The target is a LysR family transcriptional regulator from Sphingobium fluviale.

Target sequence: MINAGRKRISRVNVRTFDIGKFDLNLLRALHMLLRERNVTRAANELHVTQQAMSGSLKRLRQHFDDPLFIRVGQHLEPTPMVLIFIES

Starting nanobody, numbered sequentially rather than by an antibody scheme: EVQLVESGGGLVQPGGSLRLSCAASDYSFSDYIFGWYRQAPGKGREFVAAILWRRVTSYADSVKGRFTISRDNSKNTVYLQMNSLRAEDTAVYYCAADPVSRPGENYWGQGTQVTVSS

The two are predicted to dock like this:
């Protein structure tokens, strides 16, 4: 099957994961969501609203095409993609 | 508190490459977003690149595809590989450690000069 005009790239080099558009607040959101496993607590730690944190998570999900965190009871659990992000 | 020491700056011709290093004193590197910023004469300090954890990166549009940020956790060192350098890349380059739990309270290195000139 020929991929005419479609870029088949970068996916084979999984050493780093660029978030695309420059936005350090998305990096802070990603970190704090992993640490707190809870949107409300992550928002509180960064002094933003829960709505702003949820918006950041939505943008991260769209960029990576992955849920990144899945709700399990009252907590968030990281997906395998997030575990790869932090893998040494 | 984090102490940061940059090195690797110098004079290079257009199209050349340099690798900057930033040695960090803090062993709790997972608590920080590390980044590179630069300041050209008469201009404000501008963002260049950042790395969270080991693999999640962000770049300014002006350097994307030419610069690569990375880190070596065993050496507590962050790198900036700069390829295809242009005259407009001339600046003092600063390493920064952004404590995730205290946004806006960056620790800064002293800077290293990069000059791209014929």
């Amino acid at each position: 099957m020929i991929n005419a005009g479609r870029k088949r790239i970068s996916r084979v080099n999984v050493r780093t994961f660029d978030i695309g558009k420059f936005d350090l607040n998305l990096l802070r959101a990603l970190h704090m969501l992993l640490r707190e496993r809870n949107v409300t607590r992550a928002a509180n730690e960064l002094h933003v609203t829960q709505q702003a944190m949820s918006g950041s998570l939505k943008r991260l999900r769209q960029h990576f095409d992955d849920p990144l965190f899945i709700r399990v009871g009252q907590h968030l659990e990281p997906t395998p993609m997030v575990l790869i992000f932090i893998e040494s | 508190e984090v102490q940061l020491v940059e090195s690797g700056g110098g004079l290079v011709q257009p199209g050349g490459s340099l690798r900057l290093s930033c040695a960090a004193s803090d062993y709790s590197f997972s608590d920080y977003i590390f980044g590179w910023y630069r300041q050209a004469p008469g201009k404000g300090r501008e963002f260049v690149a950042a790395i969270l954890w080991r693999r999640v990166t962000s770049y300014a549009d002006s350097v994307k595809g030419r610069f690569t940020i990375s880190r070596d956790n065993s050496k507590n060192t962050v790198y900036l590989q700069m390829n295809s350098l242009r005259a407009e890349d001339t600046a003092v380059y600063y390493c920064a450690a952004d404590p995730v739990s205290r946004p806006g309270e960056n620790y800064w290195g002293q800077g290293t000069q990069v000059t791209v000139s014929s």

All structures and outcomes here are computed, not measured, and real binding may differ.

What does F34M+V56L do to the nanobody? F34 has no lasting contact with the target, while V56, in CDR2, rests against target L30 and F85. The pair is predicted to improve binding and becomes the baseline, the design later steps build on. M34 stays off the interface, and L56 meets target F17, L27, L30 and F64. Leucine may fill this hydrophobic patch better, though neither replacement can be credited alone.

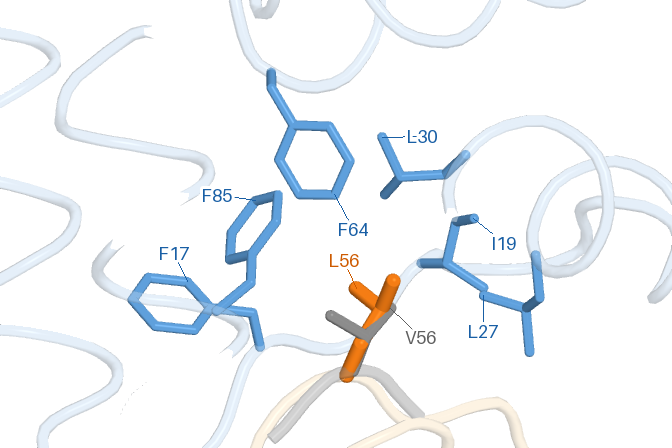
V56L, with the old side chain gray, the new one orange, and target F17, L27, L30, F64 and F85 blue. Throughout, dashed lines are the polar contacts of just the one model drawn; the text follows the consensus of the predictions, so the two can differ.

How does W53L fare? This CDR2 tryptophan lies against target L30, H31, L34, F85 and I86. Predicted affinity decreases sharply, so W53 stays. Leucine reaches only I86, probably because it is too small to bridge the target helices as the indole ring does.

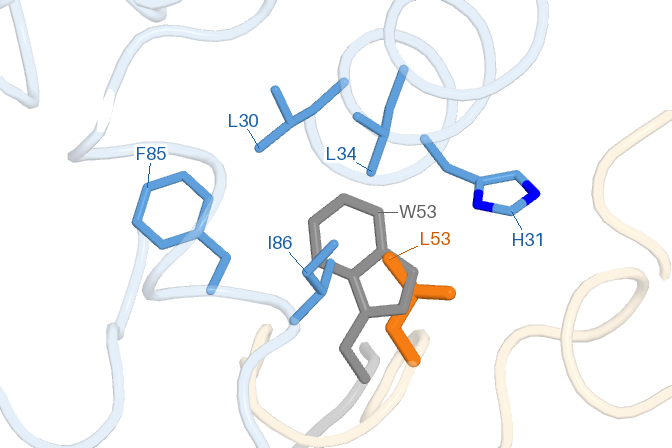
W53L beside target L30, H31, L34, F85 and I86.

What about L56M, at the leucine nestled among target F17, L27, L30 and F64? It is predicted to be deleterious and is dropped. Methionine keeps those partners and adds target I19 and F85, but binder R55 loses hydrogen bonds to the target backbone at R15 and I84. The longer side chain may gain contacts at its neighbor's expense.

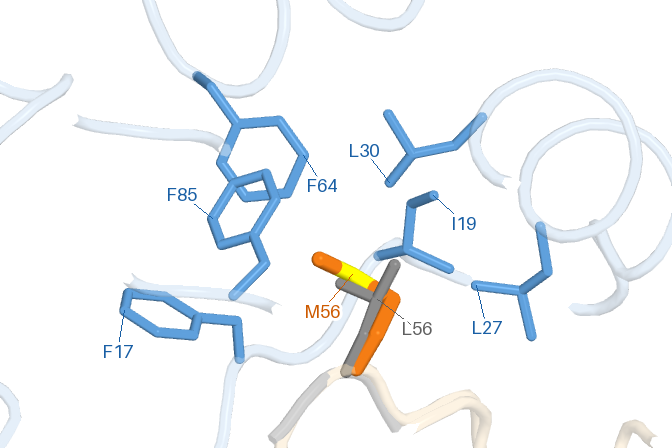
L56M among target F17, I19, L27, L30, F64 and F85.

Does R54Q matter, where a CDR2 arginine leans on target S88? The replacement is predicted to be neutral, and the baseline stands. Q54 touches target E87 and S88 and forms a backbone hydrogen bond with F85. Binder R55 meanwhile loses links to target R15 and E87, so gains and losses may cancel.

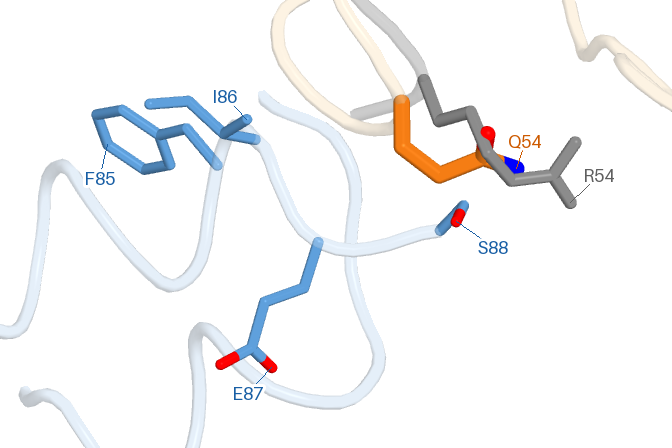
R54Q near target F85, I86, E87 and S88.

What follows from D31G+L52F? D31, in CDR1, grazes target H31, and L52, in CDR2, contacts target L27 and H31. This step is predicted to impair binding severely and is discarded. F52 has the same partners as leucine, G31 has no stable ones, and binder F47, R55 and L56 each lose contact with part of the target. Crowding by the ring or a loop loosened by glycine could be responsible.

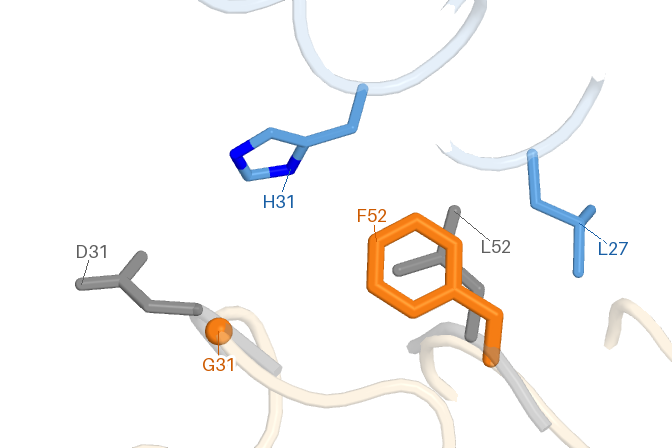
D31G+L52F with target L27 and H31.

How does the design respond to I33F, at a CDR1 isoleucine touching target L27? A large decrease in predicted affinity leaves I33 in place. Phenylalanine meets target L24 and R28 instead, and the nanobody repositions, gaining some polar contacts but separating its framework F47 from target L24. The ring seems too bulky for the earlier fit.

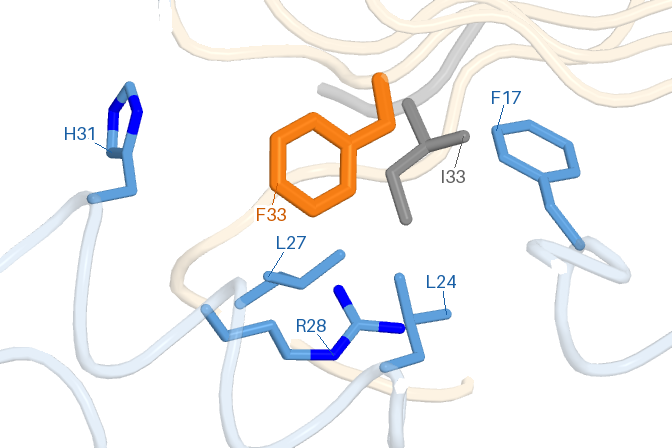
I33F near target L24, L27 and R28, with the old binder overlaid on the new pose.

What happens with D31N+Y59V? Both old residues are peripheral: D31 brushes target H31, and Y59, in CDR2, brushes target D18 and G20. Predicted affinity is essentially unchanged, and neither is kept. V59 makes a backbone hydrogen bond to target D18, which apparently adds little, while N31 remains marginal.

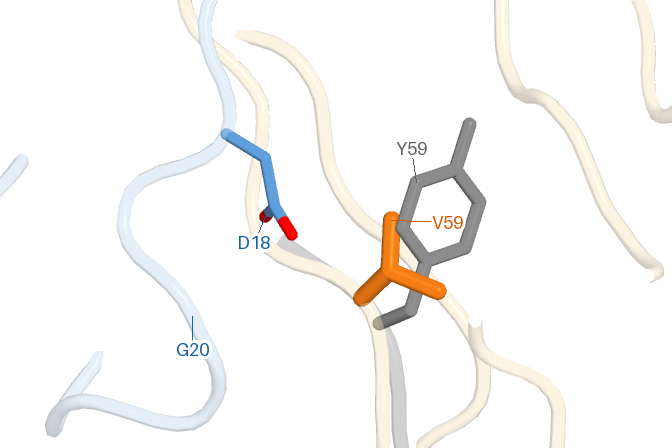
Y59V beside target D18 and G20.

And D31T+Y59L, at the same lightly engaged positions? This pair is predicted to be deleterious, so the baseline holds. T31 still skims target H31, and the L59 backbone bonds to target D18. Elsewhere, binder S30, R55 and P103 lose links to target H31, I84 and R28 respectively, which may outweigh the gains.

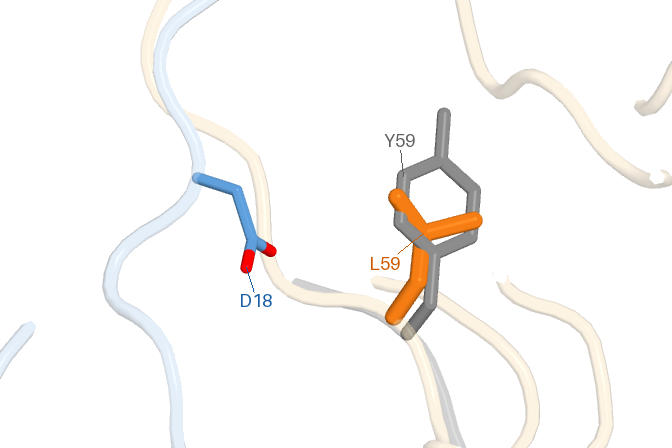
Y59L next to target D18.

What does R54P bring to the CDR2 position facing target S88? It is predicted to be beneficial and joins the baseline. Proline lies along target I86, E87 and S88, although binder S30 and R55 give up some contacts. Its ring restricts the backbone and may hold the loop in a shape that suits the end of the target chain, as glutamine would not.

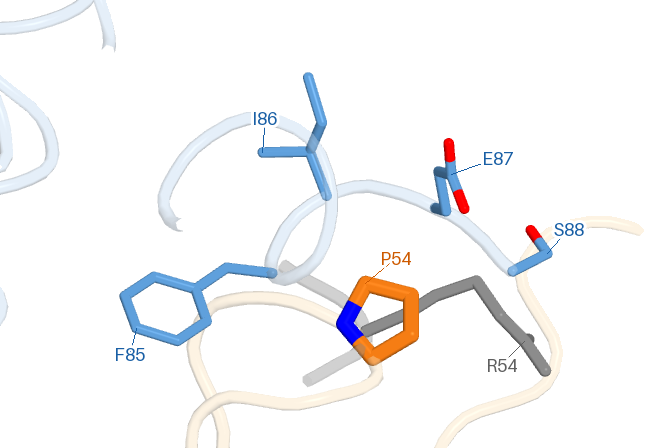
R54P along target F85, I86, E87 and S88, with the old binder overlaid on the new pose.

How does R55Q+D98E play out? R55, in CDR2, contacts target I84 and F85 and pairs with the F85 backbone, while D98, in CDR3, forms a salt bridge with target R28. Predicted affinity decreases, and both replacements are set aside. The backbone bond and salt bridge survive, but the nanobody settles differently, and its I33 and L56 lose hydrophobic contacts. Either replacement could drive that movement.

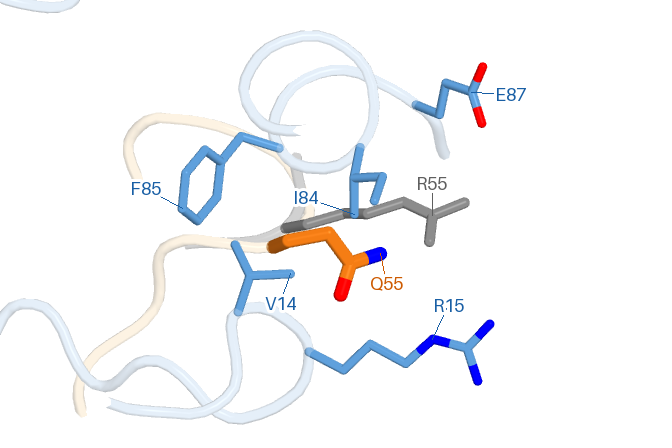
R55Q near target I84, F85 and E87, with the old binder overlaid on the new pose.

What of R55Y+G104M? R55 again starts against target I84 and F85, and G104, in CDR3, has no persistent partner. The step is predicted to be strongly deleterious and is not adopted. Y55 touches target F85 and E87 and pairs with the F17 backbone, while M104 stays unengaged. The contacts do not explain so large a drop.

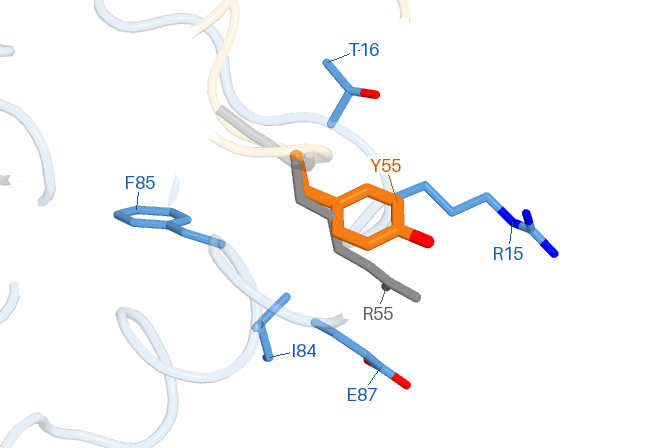
R55Y near target R15, I84, F85 and E87, with the old binder overlaid on the new pose.

Does P99H make a difference, at a CDR3 proline that just skims target R28? It is predicted to improve binding and is carried forward. The H99 backbone hydrogen bonds to R28, which loses its salt bridge with binder D98. D98 now contacts target L24, and binder A50 and S58 reach target F22. Removing proline may let CDR3 relax and the nanobody sit closer to these hydrophobic residues.

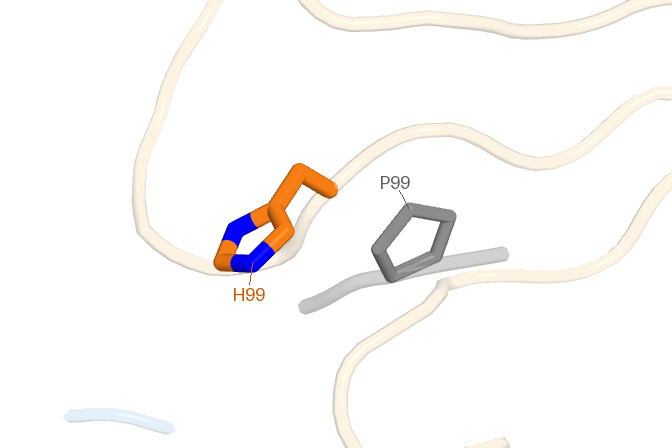
P99H, with no target residue near enough to draw.

What is the effect of W53A, at the tryptophan spanning target L30, H31, L34, F85 and I86? Binding is predicted to be greatly impaired, and tryptophan is retained. Alanine only grazes F85 and I86, and binder T57 loses hydrogen bonds to target F17 and I19. As with leucine, a smaller side chain seems unable to cover this surface.

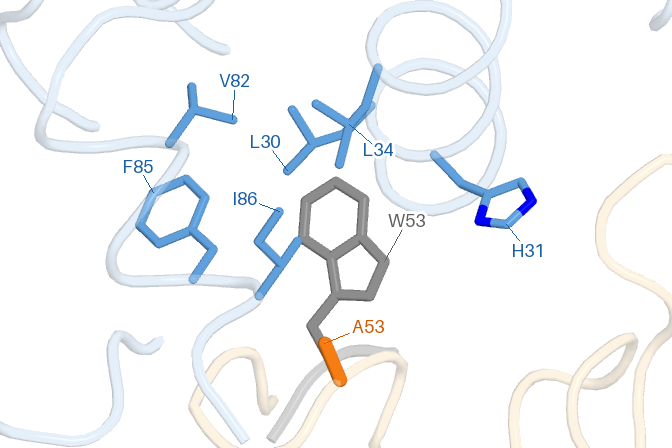
W53A facing target L30, H31, L34, F85 and I86.

Where does D98Y+G104N lead? D98 rests on target L24, and G104 now lightly touches target R28. The predicted effect is neutral, leaving the baseline as it is. Y98 keeps the L24 contact, N104 finds no regular partner, and binder P103 leaves target R28. With the salt bridge already gone, a negative charge at position 98 appears dispensable.

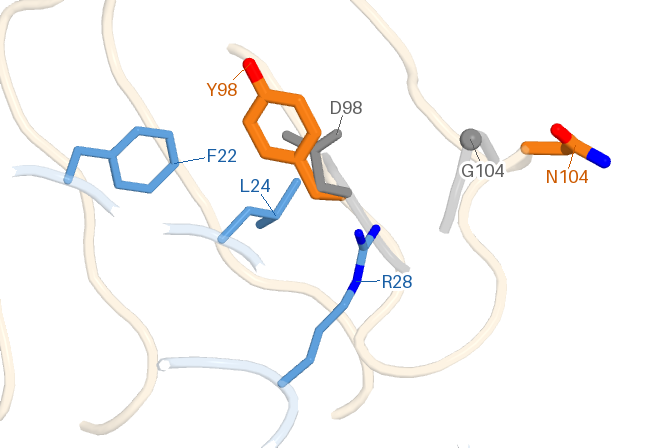
D98Y+G104N with target F22, L24 and R28.

What comes of A50Y+Y59T? In CDR2, A50 sits against target F22, and Y59 makes glancing contact with target D18. The pair is predicted to impair binding and is left behind. Y50 meets target L24 instead of F22. T59 hydrogen bonds to target D18, but D18 loses its salt bridge with binder K64. That loss or the bulk at position 50 may be the cost.

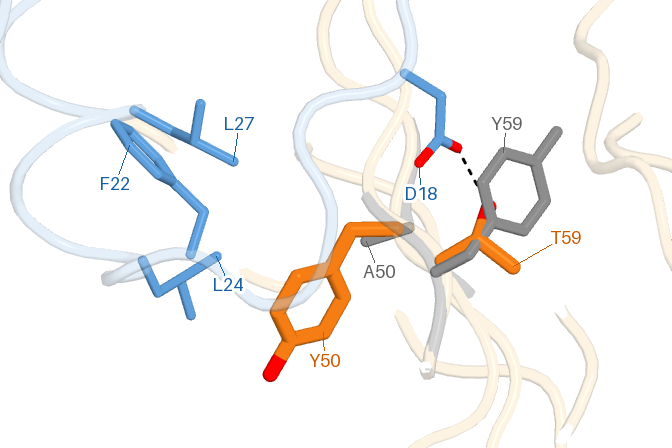
A50Y+Y59T with target D18, F22, L24 and L27.

How about A50G+D98Y, where the old residues contact target F22 and L24 respectively? Predicted affinity increases, making this the new baseline. G50 only brushes F22, but Y98 now touches both F22 and L24, and binder I33 also reaches F22. Since D98Y was neutral alongside G104N, glycine may make room for this aromatic contact, though neither replacement is tested alone.

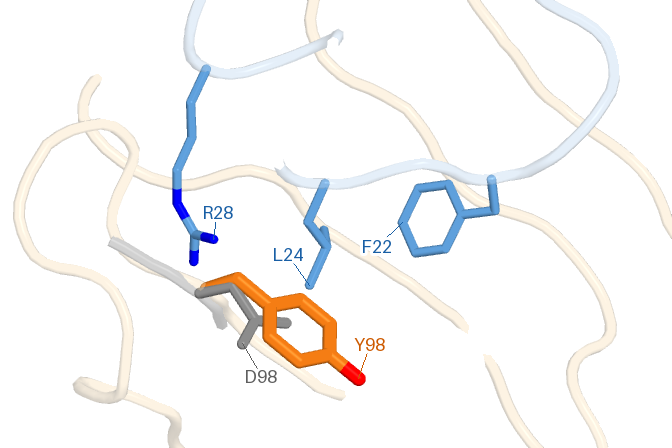
D98Y beside target F22, L24 and R28.

The best design overall carries F34M+A50G+R54P+V56L+D98Y+P99H. Its predicted affinity is far higher than that of the starting nanobody, and its interface is modelled with confidence.

Final sequence: EVQLVESGGGLVQPGGSLRLSCAASDYSFSDYIMGWYRQAPGKGREFVAGILWPRLTSYADSVKGRFTISRDNSKNTVYLQMNSLRAEDTAVYYCAAYHVSRPGENYWGQGTQVTVSS

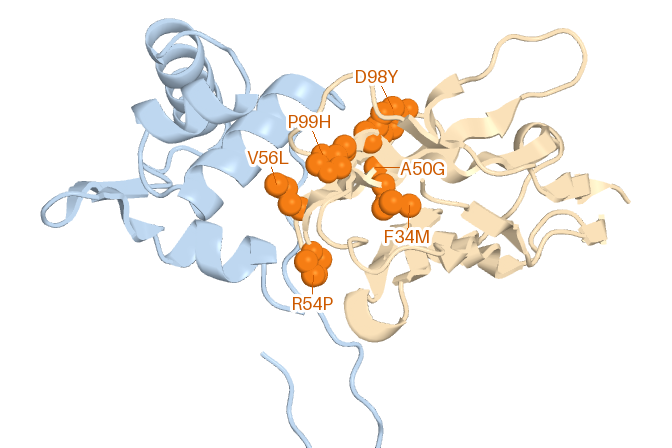
The final complex, with the target pale blue, the binder pale orange, and side chains that differ from the start as orange spheres.

For this target, the predictions favor a binder built around CDR2. Position 53 wants a large aromatic residue to span target L30, H31, L34, F85 and I86. Leucine suits positions 52 and 56, proline suits 54, and arginine is worth keeping at 55, where it ends up in a salt bridge with target E87. Backbone hydrogen bonds from binder R55 and T57 to target F17 and I19, and the salt bridge from binder K64 to target D18, hold the adjoining target loop.

Around target F22 and L24, the favored combination is binder I33, a tiny residue at 50 and tyrosine at 98, with histidine preferred to proline at 99 next to target R28. The predictions argue against shrinking W53, putting phenylalanine at 33 or using methionine at 56. They also disfavor aromatic residues at 50, 52 and 55, with less certainty because each came with another replacement.